A tryptophan on one of the target's helices, flanked by other aromatic and aliphatic side chains, is the landmark of this site. The target is an antitoxin SocA-like Panacea domain-containing protein from Akkermansia, and the binder is a 65-residue helical minibinder. All structures and effects on binding described here are computed, not measured.

Target sequence: MANHTTTQKLCNWFIQQSTTKGRLLTPVKLNHLVILADWWHLHRNGGFLINERAEAWTSGPVLPSIYHEYKDQPPYSAIEHPSRRQPPLEEETDIIPFLEHIWNVYGKYTAQQLGRINTAPDSPWHQVQGRHGEAEHQQITREHVEAYFQSLTD

Starting binder: MPDNFRELSLEEQLRELARHVFPGEDPDEALSDEEVRALAEAKERGDGGYLRAAAALWDPERARR

Folding the sequences together gives this model.
């Protein structure tokens, strides 16, 4: 009840944006867009959008359900269709104006650029990076995300 | 970050974060040559030939296996 939607509904929404507005969308780019939406929503609105937490993988933060959905295709290949196995995001939901802002700014960026944002110094991913030896794929928590946004204003 | 960051609109804040990470880069012109080429080649082939290279983008340790 604390979260507004599911990872899969957000994925389908972003895929629809890419097809209607003509921007390339790869699985790696999709992963980063959903993560950015979830983290910025926490900062601006006080709560995450989804129940799933990103994990700190070697190259950046990953939502495991997105990795598993697309693991059988190249991560940089274009996604051309929403998943028909997943319900669409409800058109009357109150998060769509927020998601449109995310897309308007970050939808233009490449997967590599979004990955650089999500792995920058002080990013939530970077905060957990120093524990790779024993705790690979550690969960990136609310505290990490909150600390990050606090640091942007300091 | 600018002194007025807290007062910026959401879209302005999103842009300022990107500017902080890549000063001077224009997003609309920024598909890397590698990304453009990889997307075109993956689409043309439809194969797993790039699965190992692409796995490096998600998890370089896995790609080495």
């Amino acid at each position: 009840m604390a979260n507004h939607t599911t990872t899969q509904k957000l994925c389908n929404w972003f895929i629809q944006q890419s097809t209607t507005k003509g921007r390339l969308l790869t699985p790696v780019k999709l992963n980063h867009l959903v993560i950015l939406a979830d983290w910025w929503h926490l900062h601006r609105n006080g709560g995450f959008l989804i129940n799933e937490r990103a994990e700190a993988w070697t190259s950046g933060p990953v939502l495991p359900s997105i990795y598993h959905e697309y693991k059988d295709q190249p991560p940089y290949s274009a996604i051309e269709h929403p998943s028909r196995r997943q319900p669409p995001l409800e058109e009357e939901t109150d998060i769509i104006p927020f998601l449109e802002h995310i897309w308007n700014v970050y939808g233009k960026y490449t997967a590599q650029q979004l990955g650089r944002i999500n792995t920058a110094p002080d990013s939530p991913w970077h905060q957990v990076q120093g524990r790779h030896g024993e705790a690979e794929h550690q969960q990136i928590t609310r505290e990490h995300v909150e600390a990050y946004f606090q640091s942007l204003t300091d | 970050m600018p002194d007025n960051f807290r007062e910026l609109s959401l879209e302005e804040q999103l842009r300022e974060l990107a500017r902080h990470v890549f000063p001077g880069e224009d997003p609309d012109e920024a598909l890397s040559d590698e990304e453009v080429r990889a997307l075109a080649e993956a689409k043309e082939r439809g194969d797993g030939g790039y699965l190992r290279a692409a796995a490096a983008l998600w998890d370089p340790e896995r790609a080495r296996r």

Each step makes replacements in the template, meaning the best binder so far. Replaced residues always belong to the binder, and the partners they touch belong to the target.

Step 1 puts leucine in place of Ala30, tyrosine in place of Ala38 and arginine in place of Glu61. Ala30, in a loop, grazes Gln113; the others have no steady partner. The modelled interface deteriorates. Leu30 packs against Tyr109 and Gln113, but the binder shifts, so the added packing may cost a better fit elsewhere.

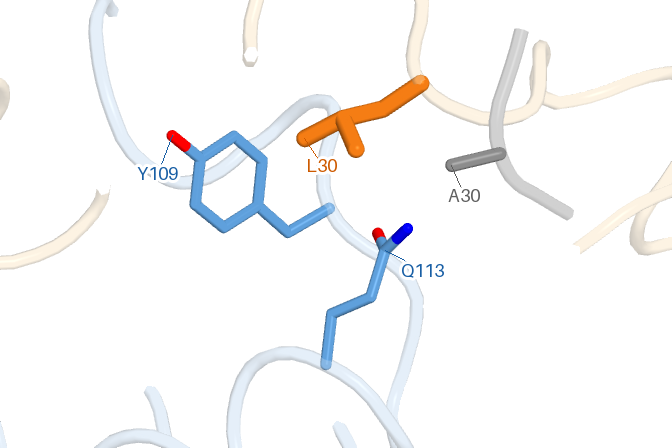
Leucine in place of Ala30 near Tyr109 and Gln113, with the old side chain gray, the new one orange and target residues blue. In every panel, a dashed line is a polar contact in that particular model; the text follows the consensus of the predictions, so the two can differ.

Step 2 tries tyrosine in place of Leu39, which rests on Leu24 from the binder's second helix. The modelled interface is about the same, and the template stays. The ring keeps Leu24 and reaches Ala78, apparently for no net gain.

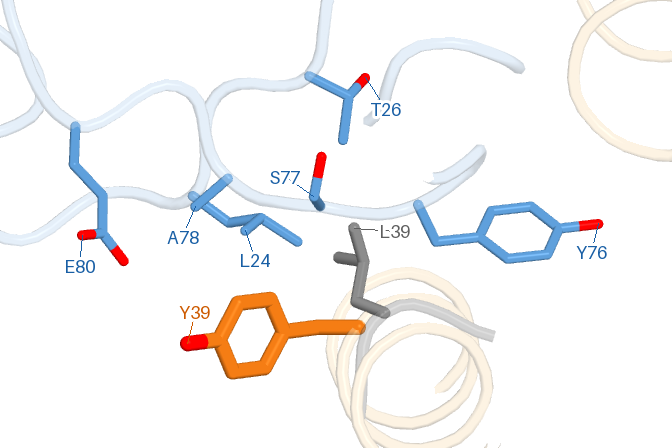
Tyrosine in place of Leu39, near target Leu24, Tyr76 and Ala78.

Step 3 combines arginine in place of Tyr50, which brushes Tyr76, with lysine in place of Glu61, which has no partner. Little changes in the quality of the modelled interface, and neither is kept. The pose moves, but Arg50 only skims Pro74 and Lys61 stays free, suggesting both are peripheral.

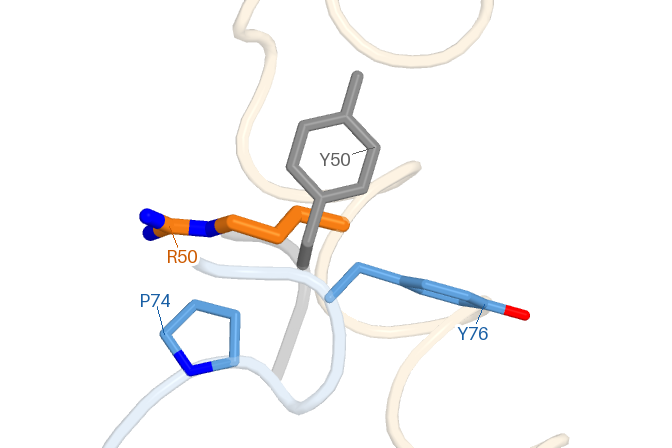
Arginine in place of Tyr50, beside target Pro74 and Tyr76.

Step 4 tests aspartate in place of Ala30, the loop residue grazing Gln113. The modelled interface holds level, so alanine stays. Asp30 merely brushes Thr110 and finds no positive partner in this pose.

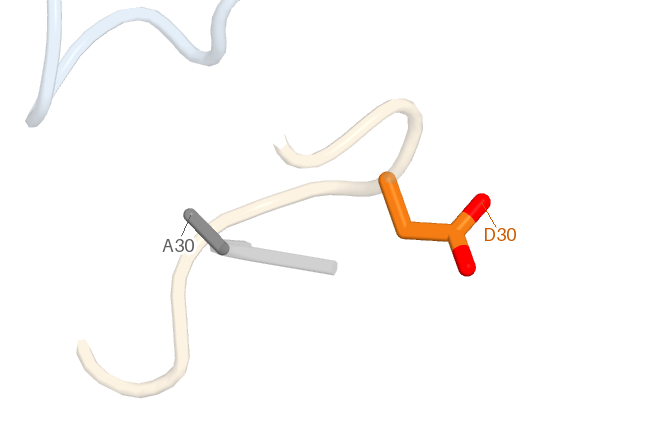
Aspartate in place of Ala30, with the old binder overlaid on the new pose and no target residue close enough to draw.

Step 5 brings arginine in place of Phe5, glycine in place of Ala18 and glycine in place of Asp28. Phe5 lies against Leu152 and Thr153, Ala18 against Tyr109, and Asp28 against Lys108. The modelled interface deteriorates sharply. No reliable pose emerges; lost aromatic packing and the flexibility of glycine, especially within the first helix, could both contribute.

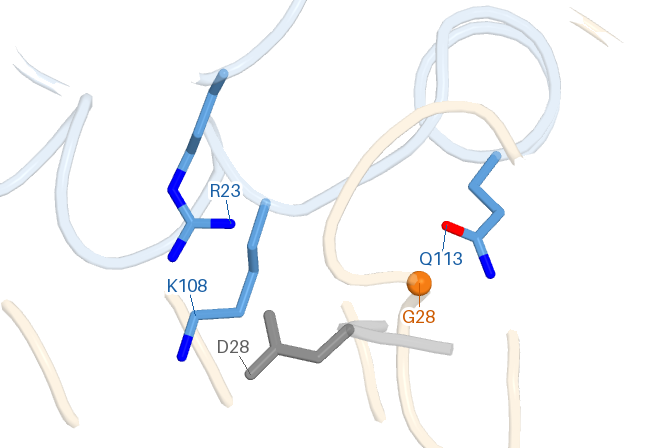
Glycine in place of Asp28, near target Arg23, Lys108 and Gln113.

Step 6 has methionine in place of Arg62, a fourth-helix residue without a steady contact. The modelled interface neither improves nor deteriorates, and the template is unchanged. Although the binder shifts, methionine finds no partner either.

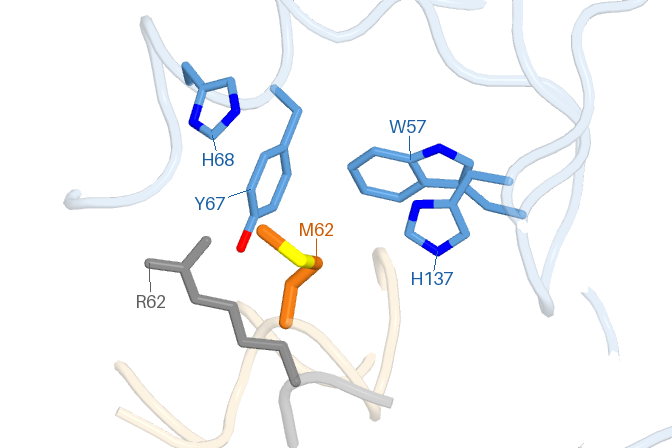
Methionine in place of Arg62, with the old binder overlaid on the new pose, near target Trp57, Tyr67 and His68.

Step 7 puts glutamine in place of Leu10, which nestles against Arg44, Phe98 and His101 from the first helix. This replacement alone makes the modelled interface deteriorate severely. The binder can no longer be placed with confidence, probably because a polar amide is a poor match for this largely aromatic patch.

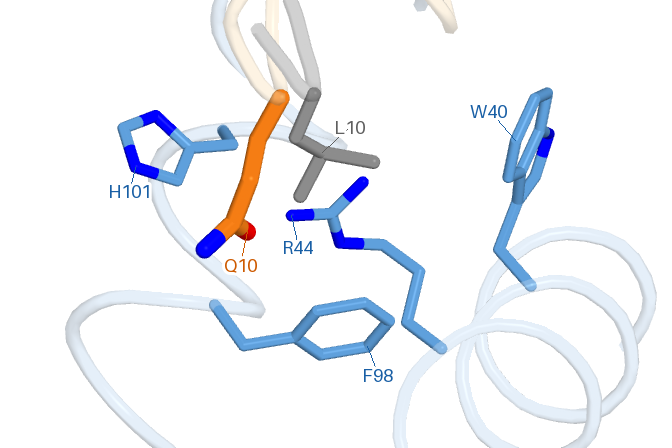
Glutamine in place of Leu10, among target Trp40, Arg44, Phe98 and His101.

Step 8 pairs aspartate in place of Ala30 with histidine in place of Leu31. The old residues graze Gln113 and lean on Thr110, respectively. The modelled interface improves, and both replacements enter the template. In a shifted pose, Asp30 forms a salt bridge with Arg23, while His31 packs against Tyr109 and Gln113 and makes a backbone-to-backbone hydrogen bond with Lys108. Since aspartate alone made no difference, histidine plausibly reseats the loop so that the charge becomes useful.

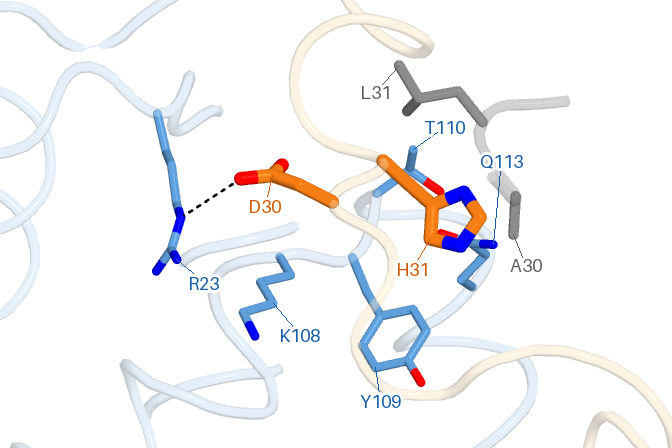
Histidine in place of Leu31 and aspartate in place of Ala30, with the old binder overlaid on the new pose, near target Arg23, Lys108 and Gln113.

Step 9 introduces glycine in place of Ser32, tyrosine in place of Leu39 and methionine in place of Ala54. Ser32 touches Arg23 and bonds to the Lys108 backbone, Leu39 now rests on Tyr76, and Ala54 skims Val28 and Gln112. The modelled interface improves, and all three carry forward. Tyr39 covers Pro74 and Tyr76, and Met54 lies against Tyr76 and Gln112. Gly32 makes little contact, but the binder's Asp33 gains a hydrogen bond to the Leu24 backbone. Fuller packing around target Tyr76 may be the reason, though no replacement can be credited separately.

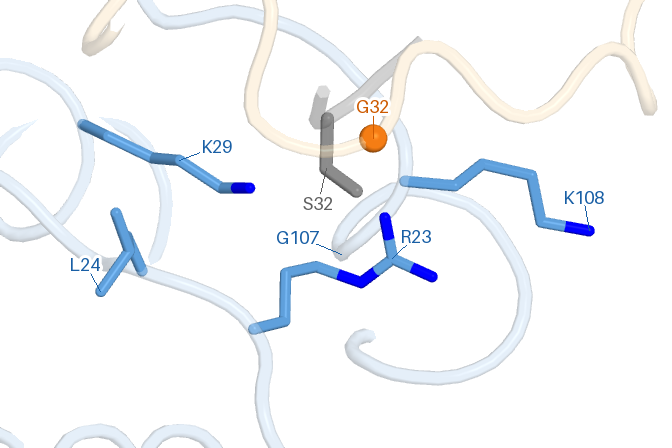
Glycine in place of Ser32, near target Arg23, Leu24 and Lys108.

Step 10 uses valine in place of Glu11, lysine in place of Leu14 and tyrosine in place of Ala56. Glu11 hydrogen-bonds to His101 and Asn104, Leu14 sits among Trp40, Ile102, Val105 and Tyr106, and the Ala56 backbone bonds to Ser59. The modelled interface deteriorates drastically, leaving no trustworthy pose. A charge in the hydrophobic pocket is a likely cause, although the other replacements may share the blame.

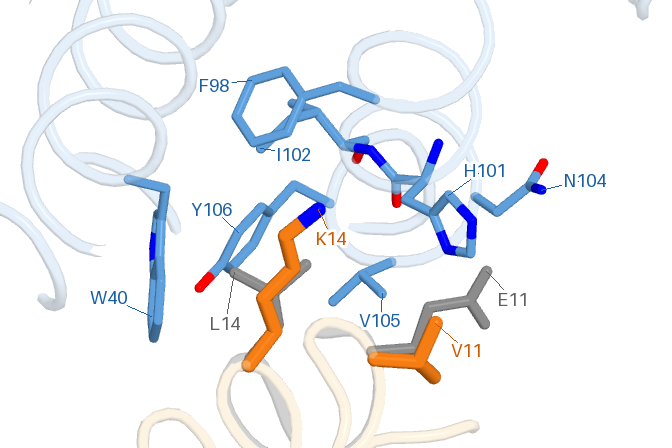
Lysine in place of Leu14 and valine in place of Glu11, near target Trp40, His101, Val105 and Tyr106.

Step 11 takes aspartate in place of Leu8, tyrosine in place of Gln13 and glutamine in place of Glu29. Leu8 bonds to Arg44 through its backbone, Gln13 touches Trp40 and hydrogen-bonds to His43 and Arg44, and Glu29 brushes Lys108. Here the modelled interface deteriorates. Tyr13 packs against Trp40 and His43, but those hydrogen bonds vanish, and the binder's Met1 and Phe5 leave Leu152. Either loss could matter.

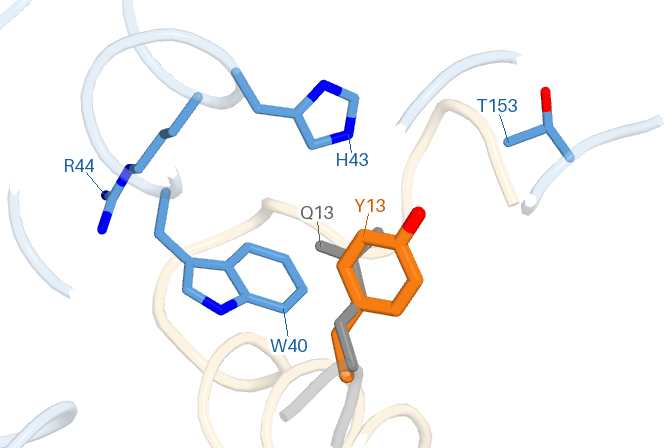
Tyrosine in place of Gln13, beside target Trp40, His43 and Arg44.

Step 12 puts leucine in place of Lys43, a second-helix residue that only just reaches Pro74. The modelled interface improves, and leucine joins the template. It settles against Pro74, whose nonpolar ring presumably suits a compact hydrocarbon better than a flexible, charged side chain.

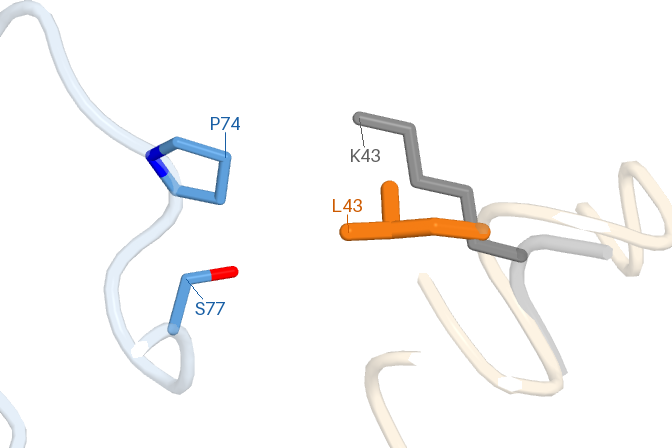
Leucine in place of Lys43, near target Pro74 and Ser77.

Step 13 combines tryptophan in place of Met1, threonine in place of Phe5 and serine in place of Trp58. Met1 and Phe5 touch Leu152, while Trp58 reaches from the third helix to Val28, Asn31, Val62, Tyr67 and Pro75. The modelled interface deteriorates greatly. Trp1 keeps Leu152, Thr5 retains only Thr153, and Ser58 has no steady partner. Removing the large ring at 58 is the likeliest cause, but is not tested alone.

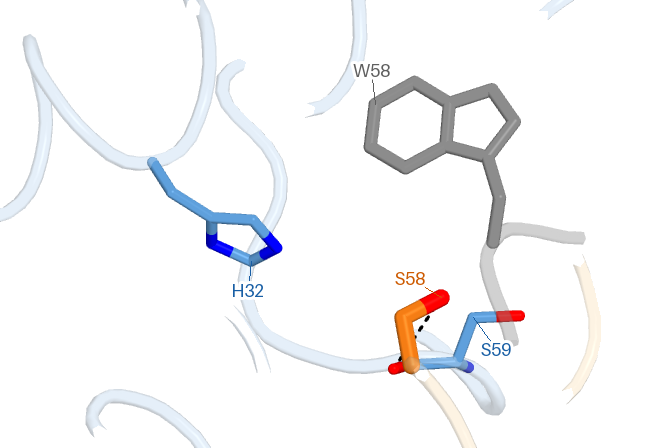
Serine in place of Trp58, with the old binder overlaid on the new pose, near target His32 and Ser59.

Step 14 tries alanine in place of both Leu14, in the pocket beside target Trp40, and Met54, which contacts Tyr76 and Gln112. With this pair the modelled interface deteriorates. Ala14 no longer reaches Ile102, Ala54 loses Gln112, and both positions lose their backbone hydrogen bonds. Methyl groups probably leave these spaces underfilled.

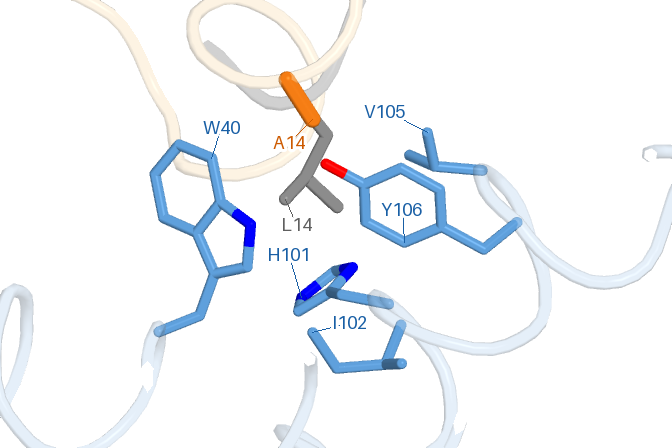
Alanine in place of Leu14, among target Trp40, Ile102, Val105 and Tyr106.

Step 15 has phenylalanine in place of Leu8 and alanine in place of both Glu35 and Asp59. The Leu8 backbone bonds to Arg44, Glu35 to Gln112 and the backbone of Ala111 and Gln112, and Asp59 to Tyr67. The modelled interface deteriorates steeply. Phe8 preserves its backbone bond, whereas the alanines lose the acids' hydrogen bonds, which points to the missing carboxylates.

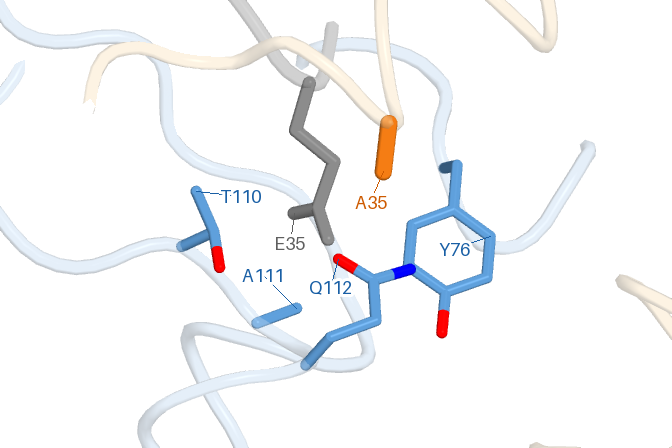
Alanine in place of Glu35, near target Tyr76, Thr110, Ala111 and Gln112.

Step 16 brings phenylalanine in place of Gln13, tyrosine in place of Leu17 and asparagine in place of Asp30. Gln13 bonds to Arg44, Leu17 lies against Trp40 and Ile117, and Asp30 pairs with Arg23. The modelled interface deteriorates by a wide margin. Tyr17 adds packing and a hydrogen bond to Tyr148, but the bonds to Arg44 and the Arg23 salt bridge disappear. Those losses, or crowding around target Trp40, may outweigh the gains.

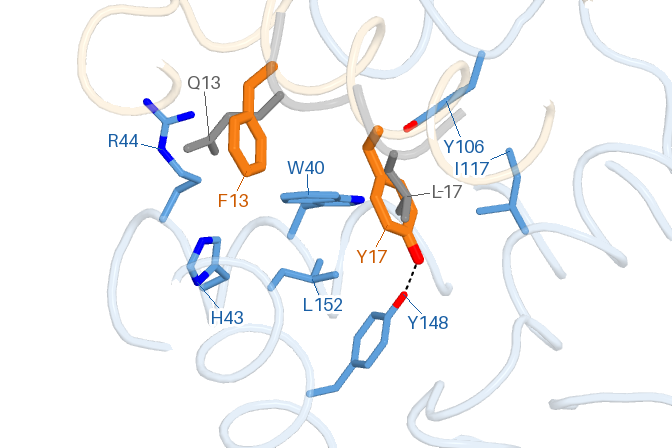
Tyrosine in place of Leu17 and phenylalanine in place of Gln13, near target Trp40, Arg44, Ile117 and Tyr148.

Step 17 tests serine in place of Asp30, which pairs with Arg23 and touches Lys108. The modelled interface deteriorates. Serine still hydrogen-bonds to Arg23, but the charge pairing is gone and the binder's His31 loses Thr110 and Gln113. With histidine next door, this position seems to prefer an acid.

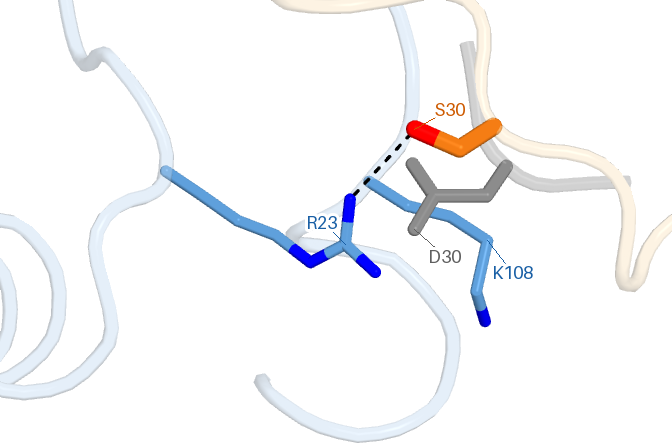
Serine in place of Asp30, beside target Arg23 and Lys108.

Step 18 puts glutamate in place of Gly49, which has no steady partner from its place in the third helix. The modelled interface is essentially unchanged, and glycine stays. Glutamate also fails to engage the target, which probably explains the indifference.

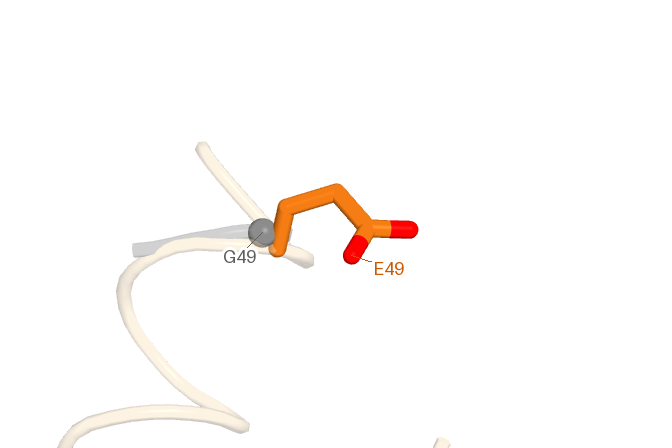
Glutamate in place of Gly49, with no target residue close enough to draw.

The best design is the template from step 12, carrying Asp30, His31, Gly32, Tyr39, Leu43 and Met54. Its modelled interface is confidently predicted and far better than the starting one.

Final binder: MPDNFRELSLEEQLRELARHVFPGEDPDEDHGDEEVRAYAEALERGDGGYLRAMAALWDPERARR

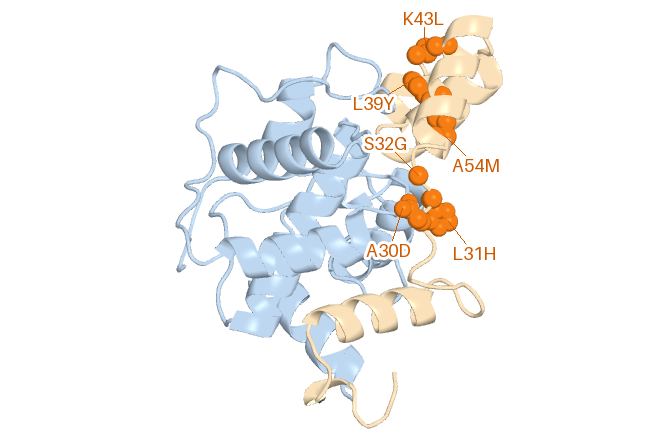
The final complex, with the target pale blue, the binder pale orange and side chains that differ from the start as orange spheres.

The predictions favor a first helix that presents leucines at 10 and 14 to the hydrophobic surface around target Trp40, with the cleanest evidence at 10. Beside them, they appear to prefer Leu17 and a Gln13 that can hydrogen-bond to target Arg44. In the binder's following loop, they favor aspartate at 30, facing target Arg23, together with histidine at 31.

Farther along, the predictions favor leucine at 43 against target Pro74. Grouped replacements also support the binder's Tyr39 and Met54 around target Tyr76, aromatic residues at 5 and 58, and hydrogen-bonding acids at 35 and 59. They argue against polar or undersized residues at the hydrophobic anchors, and against trading established hydrogen bonds for aromatic bulk. The replacements tried at binder positions 49, 50, 61 and 62 bring no predicted benefit.